Side-chain replacements in a nanobody designed against a Mucilaginibacter gamma-glutamylcyclotransferase family protein

This site on a gamma-glutamylcyclotransferase family protein from Mucilaginibacter sets a nonpolar surface beside a cluster of tyrosines and glutamates. The chemical problem is to cover the first without leaving the polar groups of the second deprived of both water and partners. All structures and binding effects described here are computational predictions, not experimental measurements.

Target sequence: MEYLFAYGTLLKHFENEVLKPLEDFLTFTGKGLLKGELYDLGEYPALIKAKELSQTVAGEVYSIDSNANHVLAALDEYEGAEYSRQQQWVRLHNGKEVRCWVYVYQYTPGPNHIKIIDGDYLAYIRNKVDNG

Starting nanobody: EVQLVESGGGTVQPGGSLRLSCEVSGTSVFIAIAGWDRQAPGKQRELVATIDIVGSTKYADSVKGRFAISRDKDKNTVYLEMNNLKPEDTAVYYCDVLYPESRGGPSGRSWGQGTQVTVSS

In silico complex, binder last:
Amino acid sequence: MEYLFAYGTLLKHFENEVLKPLEDFLTFTGKGLLKGELYDLGEYPALIKAKELSQTVAGEVYSIDSNANHVLAALDEYEGAEYSRQQQWVRLHNGKEVRCWVYVYQYTPGPNHIKIIDGDYLAYIRNKVDNG
Amino acid sequence: EVQLVESGGGTVQPGGSLRLSCEVSGTSVFIAIAGWDRQAPGKQRELVATIDIVGSTKYADSVKGRFAISRDKDKNTVYLEMNNLKPEDTAVYYCDVLYPESRGGPSGRSWGQGTQVTVSS
Repeated sequence: MEYLFAYGTLLKHFENEVLKPLEDFLTFTGKGLLKGELYDLGEYPALIKAKELSQTVAGEVYSIDSNANHVLAALDEYEGAEYSRQQQWVRLHNGKEVRCWVYVYQYTPGPNHIKIIDGDYLAYIRNKVDNG
Repeated sequence: EVQLVESGGGTVQPGGSLRLSCEVSGTSVFIAIAGWDRQAPGKQRELVATIDIVGSTKYADSVKGRFAISRDKDKNTVYLEMNNLKPEDTAVYYCDVLYPESRGGPSGRSWGQGTQVTVSS
């Protein structure tokens, strides 16, 4: 069973017409946290490995029910070369730990990229829209 | 800017074959839902074939078993293989792509200018 941790734009994959075909192969498993830092790159976020253990990123875990090679290949194309797909431990809200595929940003965020302190991309974007 | 250039159309006899090509620039055909539509004179544009980001294909009933859609990553090109062509396949064929304009943003759609396919004796 392959698992995916979504923390950024993939959290809205059912709302994007191009990504909508993925819903046939993904089953929501639960909300969870992984150790990492999250940055706003402008149009989308960057997850990097945390240097400090207290830093977490909130997201959603999905199981990949079938056709995992094609689903992962499509996600690799969507995320592009700026990200690499890695396996990371995620702690679900029920306390269970699951090993998930996660897209990790390959570069160091620049001084003009805003750190998302709470590690919660959807909450961050809601505040960004309200203030804009 | 996403641009599409169709080629491969022409005139063939019934039972003949053609391969249409659609070269895409400005986005990857593998992060798009790509497809072919056709329009015969006096008729509405109709869907012929699509291929989505996970490689799933759909075809109009009138072309199933005769047409095949595919993609080439290196050439960033969408193909339509057309076999056993019939007079009713005569139309202008349009390539189209539905693609993410930006990560997390809205989808955009682009169409080619069309390539004529004529099936006649």

In the starting complex, binder Ile33, Leu98 and Pro100 surround target Val18, while binder Asp52, Ile53 and Val54 in CDR2 cover the adjoining nonpolar surface. CDR1 and framework Lys73 meet target Glu77, and Arg103 in CDR3 reaches among the tyrosines. Each mutant is made from and compared with the parent sequence, meaning the best design so far.

1. The replacements considered here are Tyr99 to His, Ser102 to Leu and Gly104 to Ala, all in CDR3: predicted binding worsens. Tyr99 and Ser102 only graze target Val18 and Glu43, respectively, whereas the Gly104 backbone hydrogen-bonds to target Tyr78. The mutant cannot be placed reliably on the target. Alanine may restrict the loop, but its effect is not isolated.

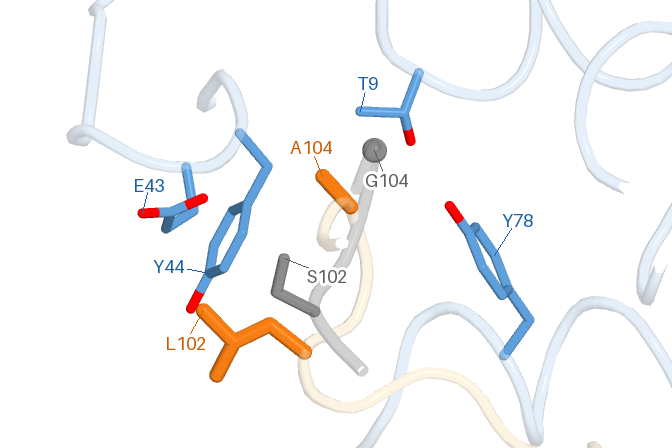
Gly104 to Ala and Ser102 to Leu near target Glu43 and Tyr78, with old side chains gray, new ones orange and target residues blue. Dashes in these pictures mark polar contacts in a single prediction; the text goes by what most predictions agree on, which may be fewer bonds.

2. The mutant with Asp52 to Ser and Ser107 to Tyr seems, as modelled, to bind far less strongly than the parent sequence. Asp52 rests against target Pro21, and Ser107 in CDR3 hydrogen-bonds to target Asn16. A bulky tyrosine may be unable to reproduce that bond, although the new contacts are uncertain.

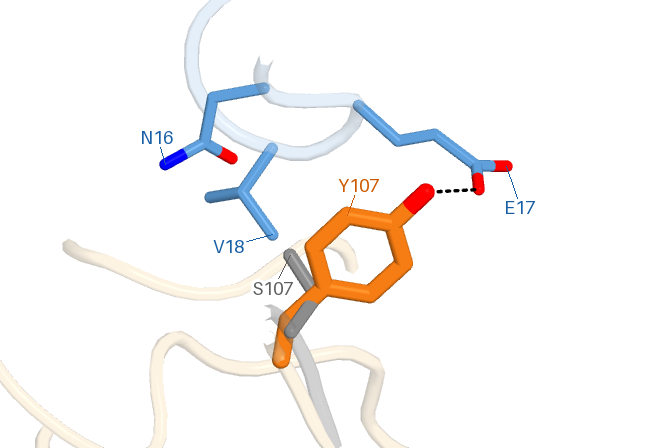
Ser107 to Tyr beside target Asn16, Glu17 and Val18.

3. With Asp52 changed to Arg, the nanobody is predicted to be a far inferior binder. A short acidic side chain against target Pro21 becomes long and cationic, and no dependable complex emerges. Proline offers no complementary charge, so either size or charge could be responsible.

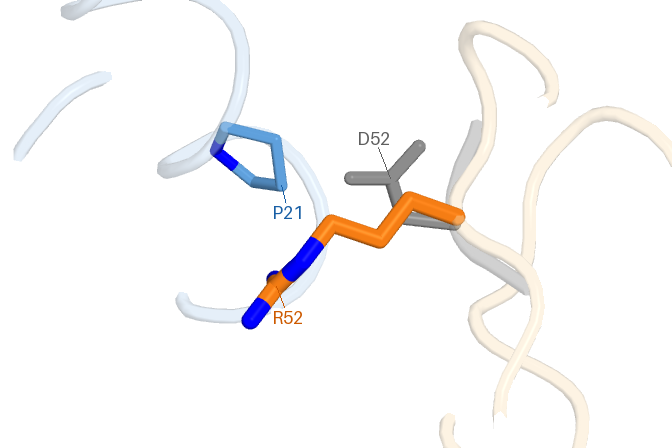
Asp52 to Arg, overlaid on the parent pose beside target Pro21.

4. If Leu98 in CDR3 is changed to Tyr, the nanobody is expected to bind far less strongly. Leucine lies against target loop residues Glu17 and Val18, while tyrosine yields no convincing arrangement. The space may be poorly shaped for a longer, rigid ring with a polar tip.

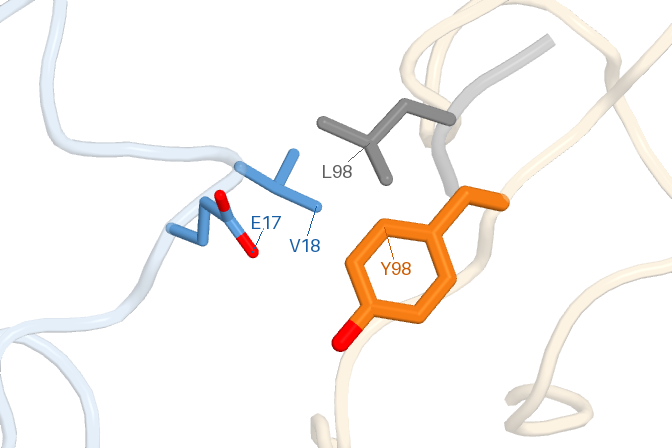
Leu98 to Tyr beside target Glu17 and Val18.

5. Here the replacements are Ile53 to Thr, Tyr99 to Phe and Arg103 to Phe: computed binding worsens greatly. Ile53 contacts target Val18, Leu19, Leu22 and Ala74, and Arg103 forms a salt bridge with target Glu82. The mutant's placement is unresolved. Threonine offers less nonpolar surface and Phe103 has no charge; either plausibly matters more than the hydroxyl lost from peripheral Tyr99.

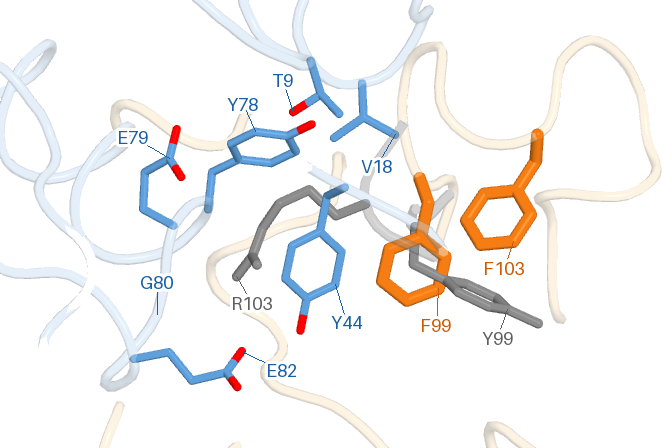
Arg103 to Phe and Tyr99 to Phe, overlaid on the parent pose near target Val18, Tyr78 and Glu82.

6. The mutant carrying Ile33 to Asn, Val54 to Ile and Leu98 to Lys appears in the predictions to bind far more weakly. In the parent sequence, Ile33 and Leu98 flank target Val18, and Val54 touches target Phe25 and Val71. No new contacts can be trusted, but polar groups around Val18 seem a likelier cause than the modest enlargement at position 54.

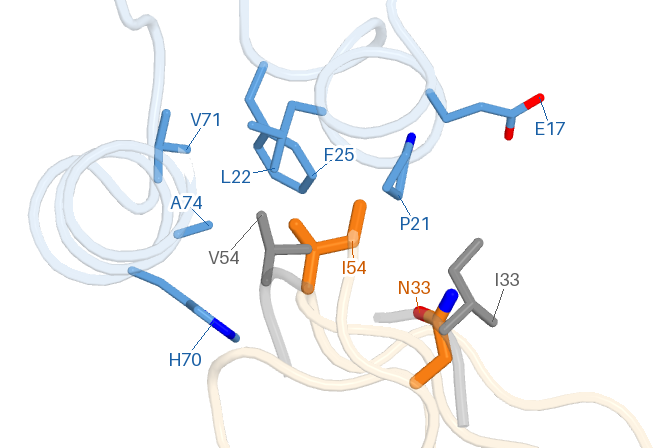
Val54 to Ile and Ile33 to Asn near target Glu17, Pro21, Phe25 and Val71.

7. With Ser28 to Asn and Phe30 to Pro installed in CDR1, predicted binding is much poorer. Both original residues engage target Glu77, serine by a hydrogen bond and phenylalanine by packing. The mutant has no well-defined binding geometry, perhaps because proline reshapes the loop as well as removing the aromatic ring.

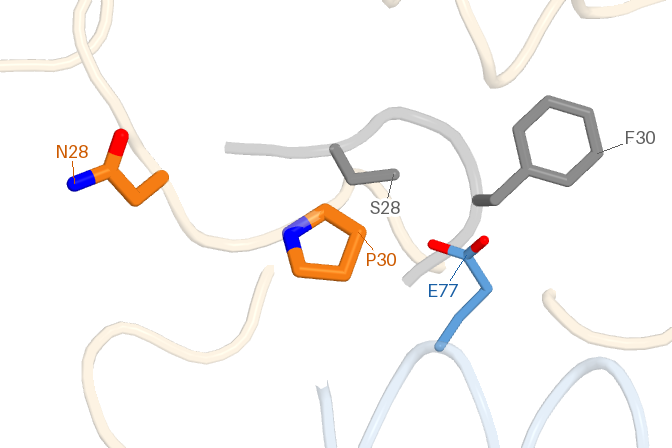
Phe30 to Pro and Ser28 to Asn, overlaid on the parent pose at target Glu77.

8. If Arg103 alone is changed to Phe, the nanobody is predicted to bind less strongly. Arginine lies against target Thr9, Tyr44, Tyr78, Glu79 and Tyr83, hydrogen-bonds to the backbone of Tyr78 and Glu79, and pairs with Glu82. Phenylalanine gives no reliable complex, suggesting that aromatic packing cannot substitute for a charged hydrogen-bond donor, even among tyrosines.

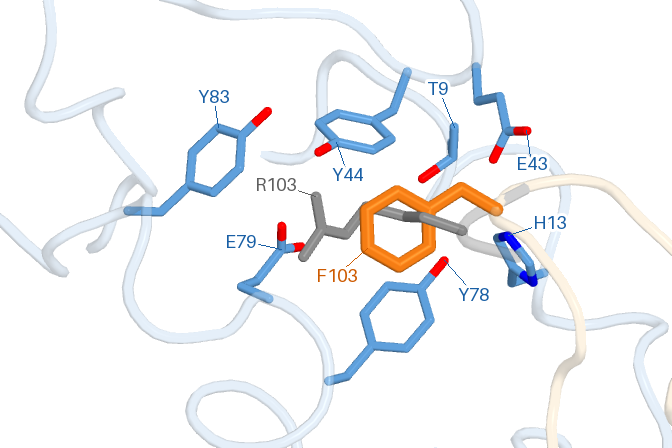
Arg103 to Phe among target Tyr44, Tyr78, Glu79 and Tyr83.

9. The replacement at issue is Ile33 to Gly in CDR1: modelled binding worsens. Glycine removes the side chain that meets target Val18, and the nanobody's position becomes uncertain. Lost nonpolar surface and a looser backbone are both possible causes.

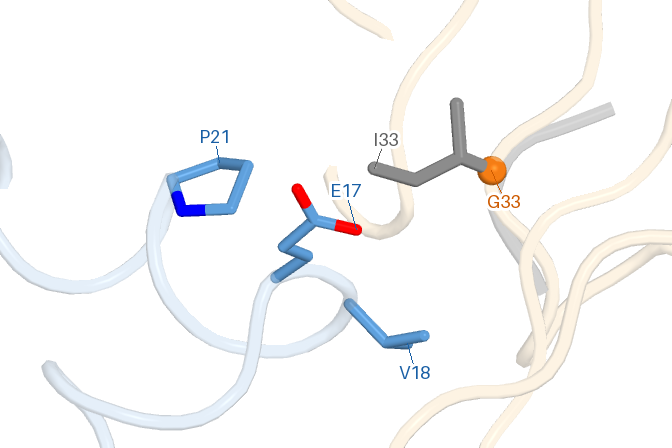
Ile33 to Gly near target Glu17, Val18 and Pro21.

10. The mutant combining Ile31 to Trp, Arg103 to Tyr and Gly105 to Gln seems to have far lower predicted affinity. Ile31 sits against target Glu77 and Tyr78, whereas Gly105 only brushes target Asn16. The new interface is undetermined. Tyrosine removes the charge at position 103, as phenylalanine does, and tryptophan may additionally crowd the target helix.

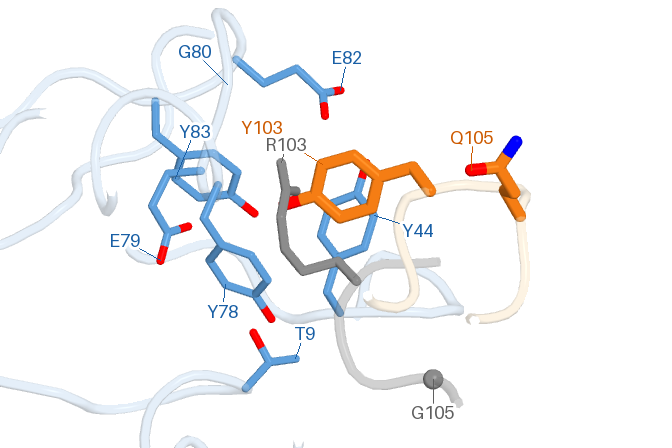
Arg103 to Tyr and Gly105 to Gln, overlaid on the parent pose near target Tyr44, Tyr78 and Glu82.

11. With Val54 to Leu and Arg103 to Lys installed, the nanobody is predicted to be a superior binder. Leu54 keeps valine's contacts with target Phe25 and Val71 and also reaches Pro21, Leu22 and His70. Lys103 retains the hydrogen bond to the backbone of target Glu79 and forms a salt bridge with that residue instead of Glu82. Arginine's Tyr78 hydrogen bond and Tyr83 contact disappear, as does the bond from binder Ser28 to target Glu77. Fuller nonpolar packing may outweigh these losses, though neither replacement is tested alone. Both are carried forward.

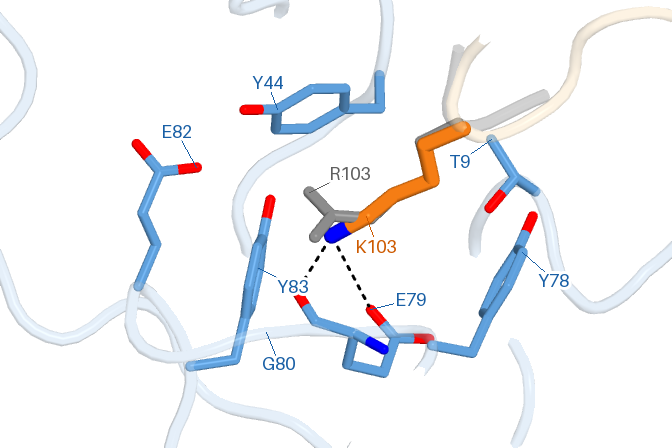
Arg103 to Lys among target Tyr44, Tyr78, Glu79 and Glu82.

12. If Gly104 is changed to Asp, the nanobody is expected to bind far more weakly. The glycine backbone hydrogen-bonds to target Tyr78, and the mutant finds no credible placement. Together with the alanine in mutant 1, this suggests little tolerance for a side chain here; nearby target glutamates may also repel aspartate.

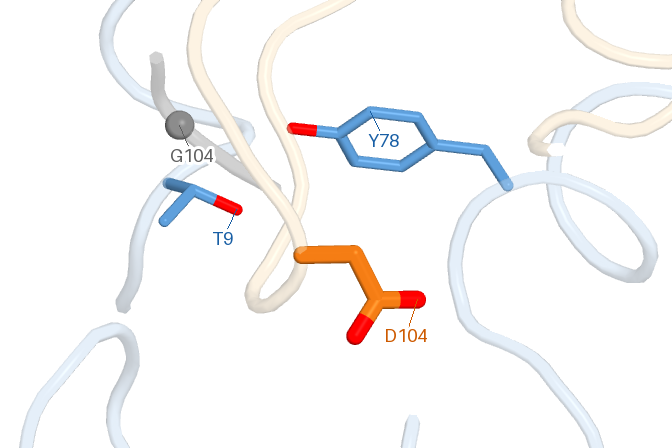
Gly104 to Asp, overlaid on the parent pose beside target Thr9 and Tyr78.

13. The replacements examined here are Ile31 to Met, Pro100 to Phe and Glu101 to Leu: predicted binding improves. Where Pro100 meets only target Val18, Phe100 also reaches Asn16, Leu19 and Tyr78. Met31 preserves the contacts with target Glu77 and Tyr78, and position 101 makes no persistent contact before or after. Broader packing may help, as may removing a negative charge near an acidic site, but the contributions are not separable. All three enter the parent sequence.

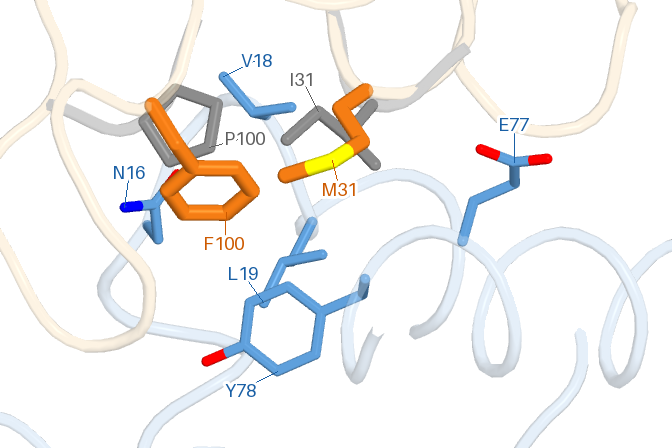
Pro100 to Phe and Ile31 to Met near target Val18, Leu19, Glu77 and Tyr78.

14. The Phe100 to Leu mutant seems, as computed, to bind more strongly than the parent sequence. Leucine still spans target Val18 and Tyr78 but gives up Asn16 and Leu19, so extent of contact does not explain the gain. A smaller, more adaptable nonpolar side chain may fit with less strain. Leu100 is retained.

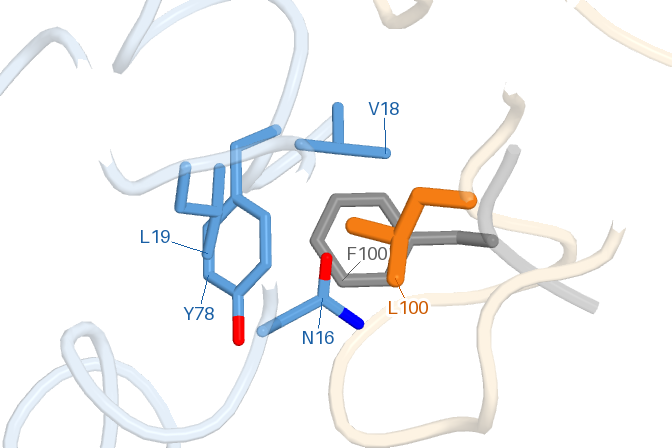
Phe100 to Leu beside target Asn16, Val18, Leu19 and Tyr78.

15. With Leu54 to Val and Pro106 to Leu in place, the nanobody is predicted to be a much poorer binder. Leu54 now rests on target Pro21, Phe25 and Val71, while Pro106 scarcely reaches target Asn16. The mutant lacks a trustworthy bound structure. Valine has less reach, but it supports a defined complex in the starting design, so losing proline's constraint on CDR3 may also contribute.

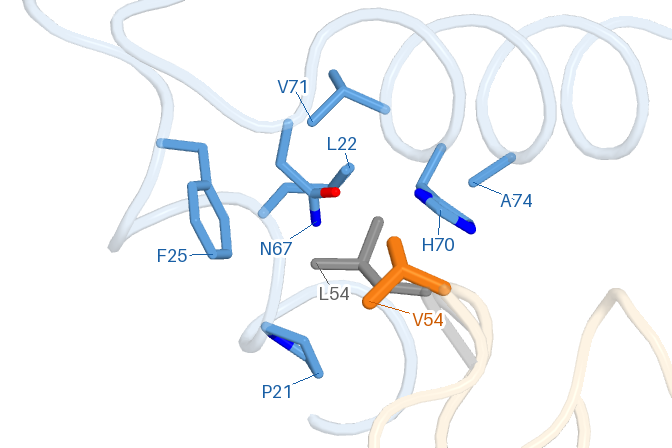
Leu54 to Val, overlaid on the parent pose near target Pro21, Phe25 and Val71.

16. If Ala32 in CDR1 is changed to Phe, the nanobody is predicted to bind less strongly. Either side chain only skims target Val18, and the differences lie elsewhere. Binder Phe30 moves from target Glu77 to Tyr78, and binder Ile33 gains target Pro21. Binder Ile53 loses target Ala74, and the Ser28 hydrogen bond to Glu77, present again in the parent sequence, breaks. The ring apparently displaces its neighbours without adding useful contact itself.

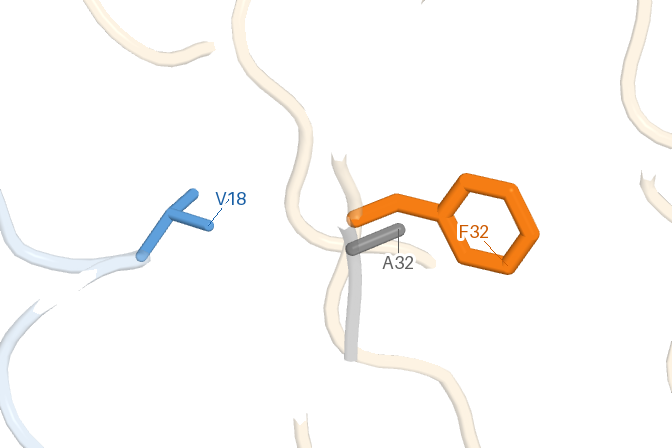
Ala32 to Phe near target Val18.

17. The replacements in this mutant are Phe30 to Ile, Leu54 to Phe and Lys103 to Arg: computed binding worsens greatly. Ile30 still touches target Glu77. Phe54 adds target Leu22 and Ala74 and a backbone hydrogen bond to His70. Arg103 exchanges lysine's present hydrogen bond to target Tyr83 for one to the Tyr78 backbone, and pairs with Glu82 as well as Glu79. However, binder Ile53 loses target Val18 and Leu22. The larger Phe54 may push its neighbour off that surface, although no single replacement can be blamed.

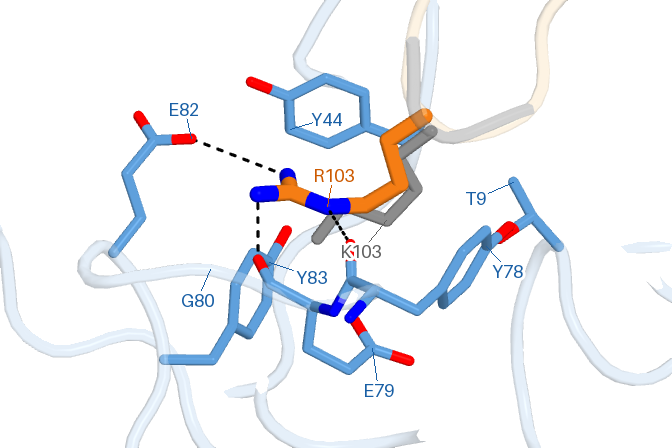
Lys103 to Arg among target Tyr78, Glu79, Glu82 and Tyr83.

18. The Ile33 to Val mutant seems, as modelled, to bind about as strongly as the parent sequence. Packing against target Val18 gives way to glancing contact with Glu17 and Val18. Given the result with glycine, a branched nonpolar side chain may matter more here than close contact. The parent sequence keeps Ile33.

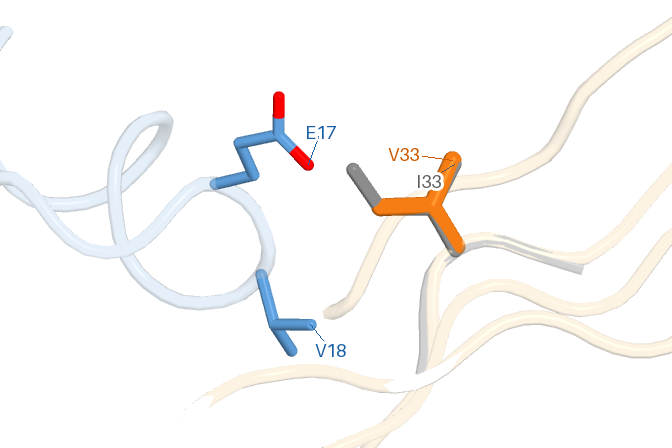
Ile33 to Val beside target Glu17 and Val18.

The best design is mutant 14, which differs from the start by Ile31 to Met, Val54 to Leu, Pro100 to Leu, Glu101 to Leu and Arg103 to Lys. Its predicted binding is far better than that of the starting nanobody, and its interface is modelled with moderate confidence.

Final nanobody: EVQLVESGGGTVQPGGSLRLSCEVSGTSVFMAIAGWDRQAPGKQRELVATIDILGSTKYADSVKGRFAISRDKDKNTVYLEMNNLKPEDTAVYYCDVLYLLSKGGPSGRSWGQGTQVTVSS

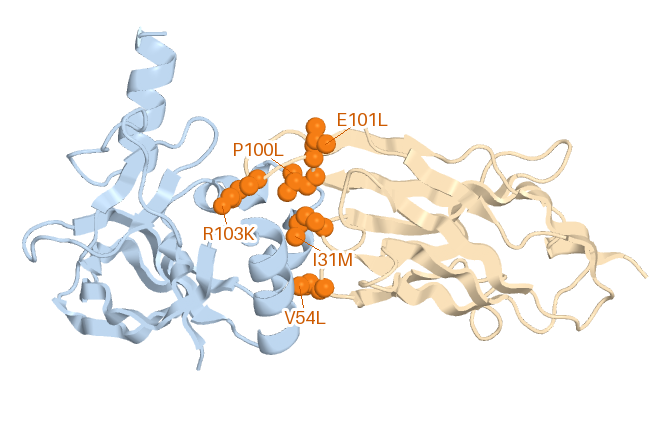
The final complex, with the target pale blue, the binder pale orange and side chains that differ from the start as orange spheres.

The predictions favor medium-sized aliphatic side chains over the target's nonpolar surface: binder Ile53 and Leu54 on the patch around target Pro21, Leu22, Phe25 and Val71, binder Leu98 and either Ile or Val at position 33 near target Val18, and binder Leu100 between target Val18 and Tyr78. For the polar region, they favor a flexible cation at binder position 103, lysine in the best design, paired with target Glu79 and followed by Gly104. Binder Ser28, Phe30, Met31 and Lys73 engage target Glu77.

Individually, the predictions disfavor aromatic rings at binder positions 32, 98 and 103, glycine at 33, arginine at 52 and aspartate at 104. Combined replacements argue more tentatively against polar residues at 33, 53 and 98 and phenylalanine at 54. Overall, they favor side chains that fit while preserving their neighbours' packing over larger ones that simply touch more of the target.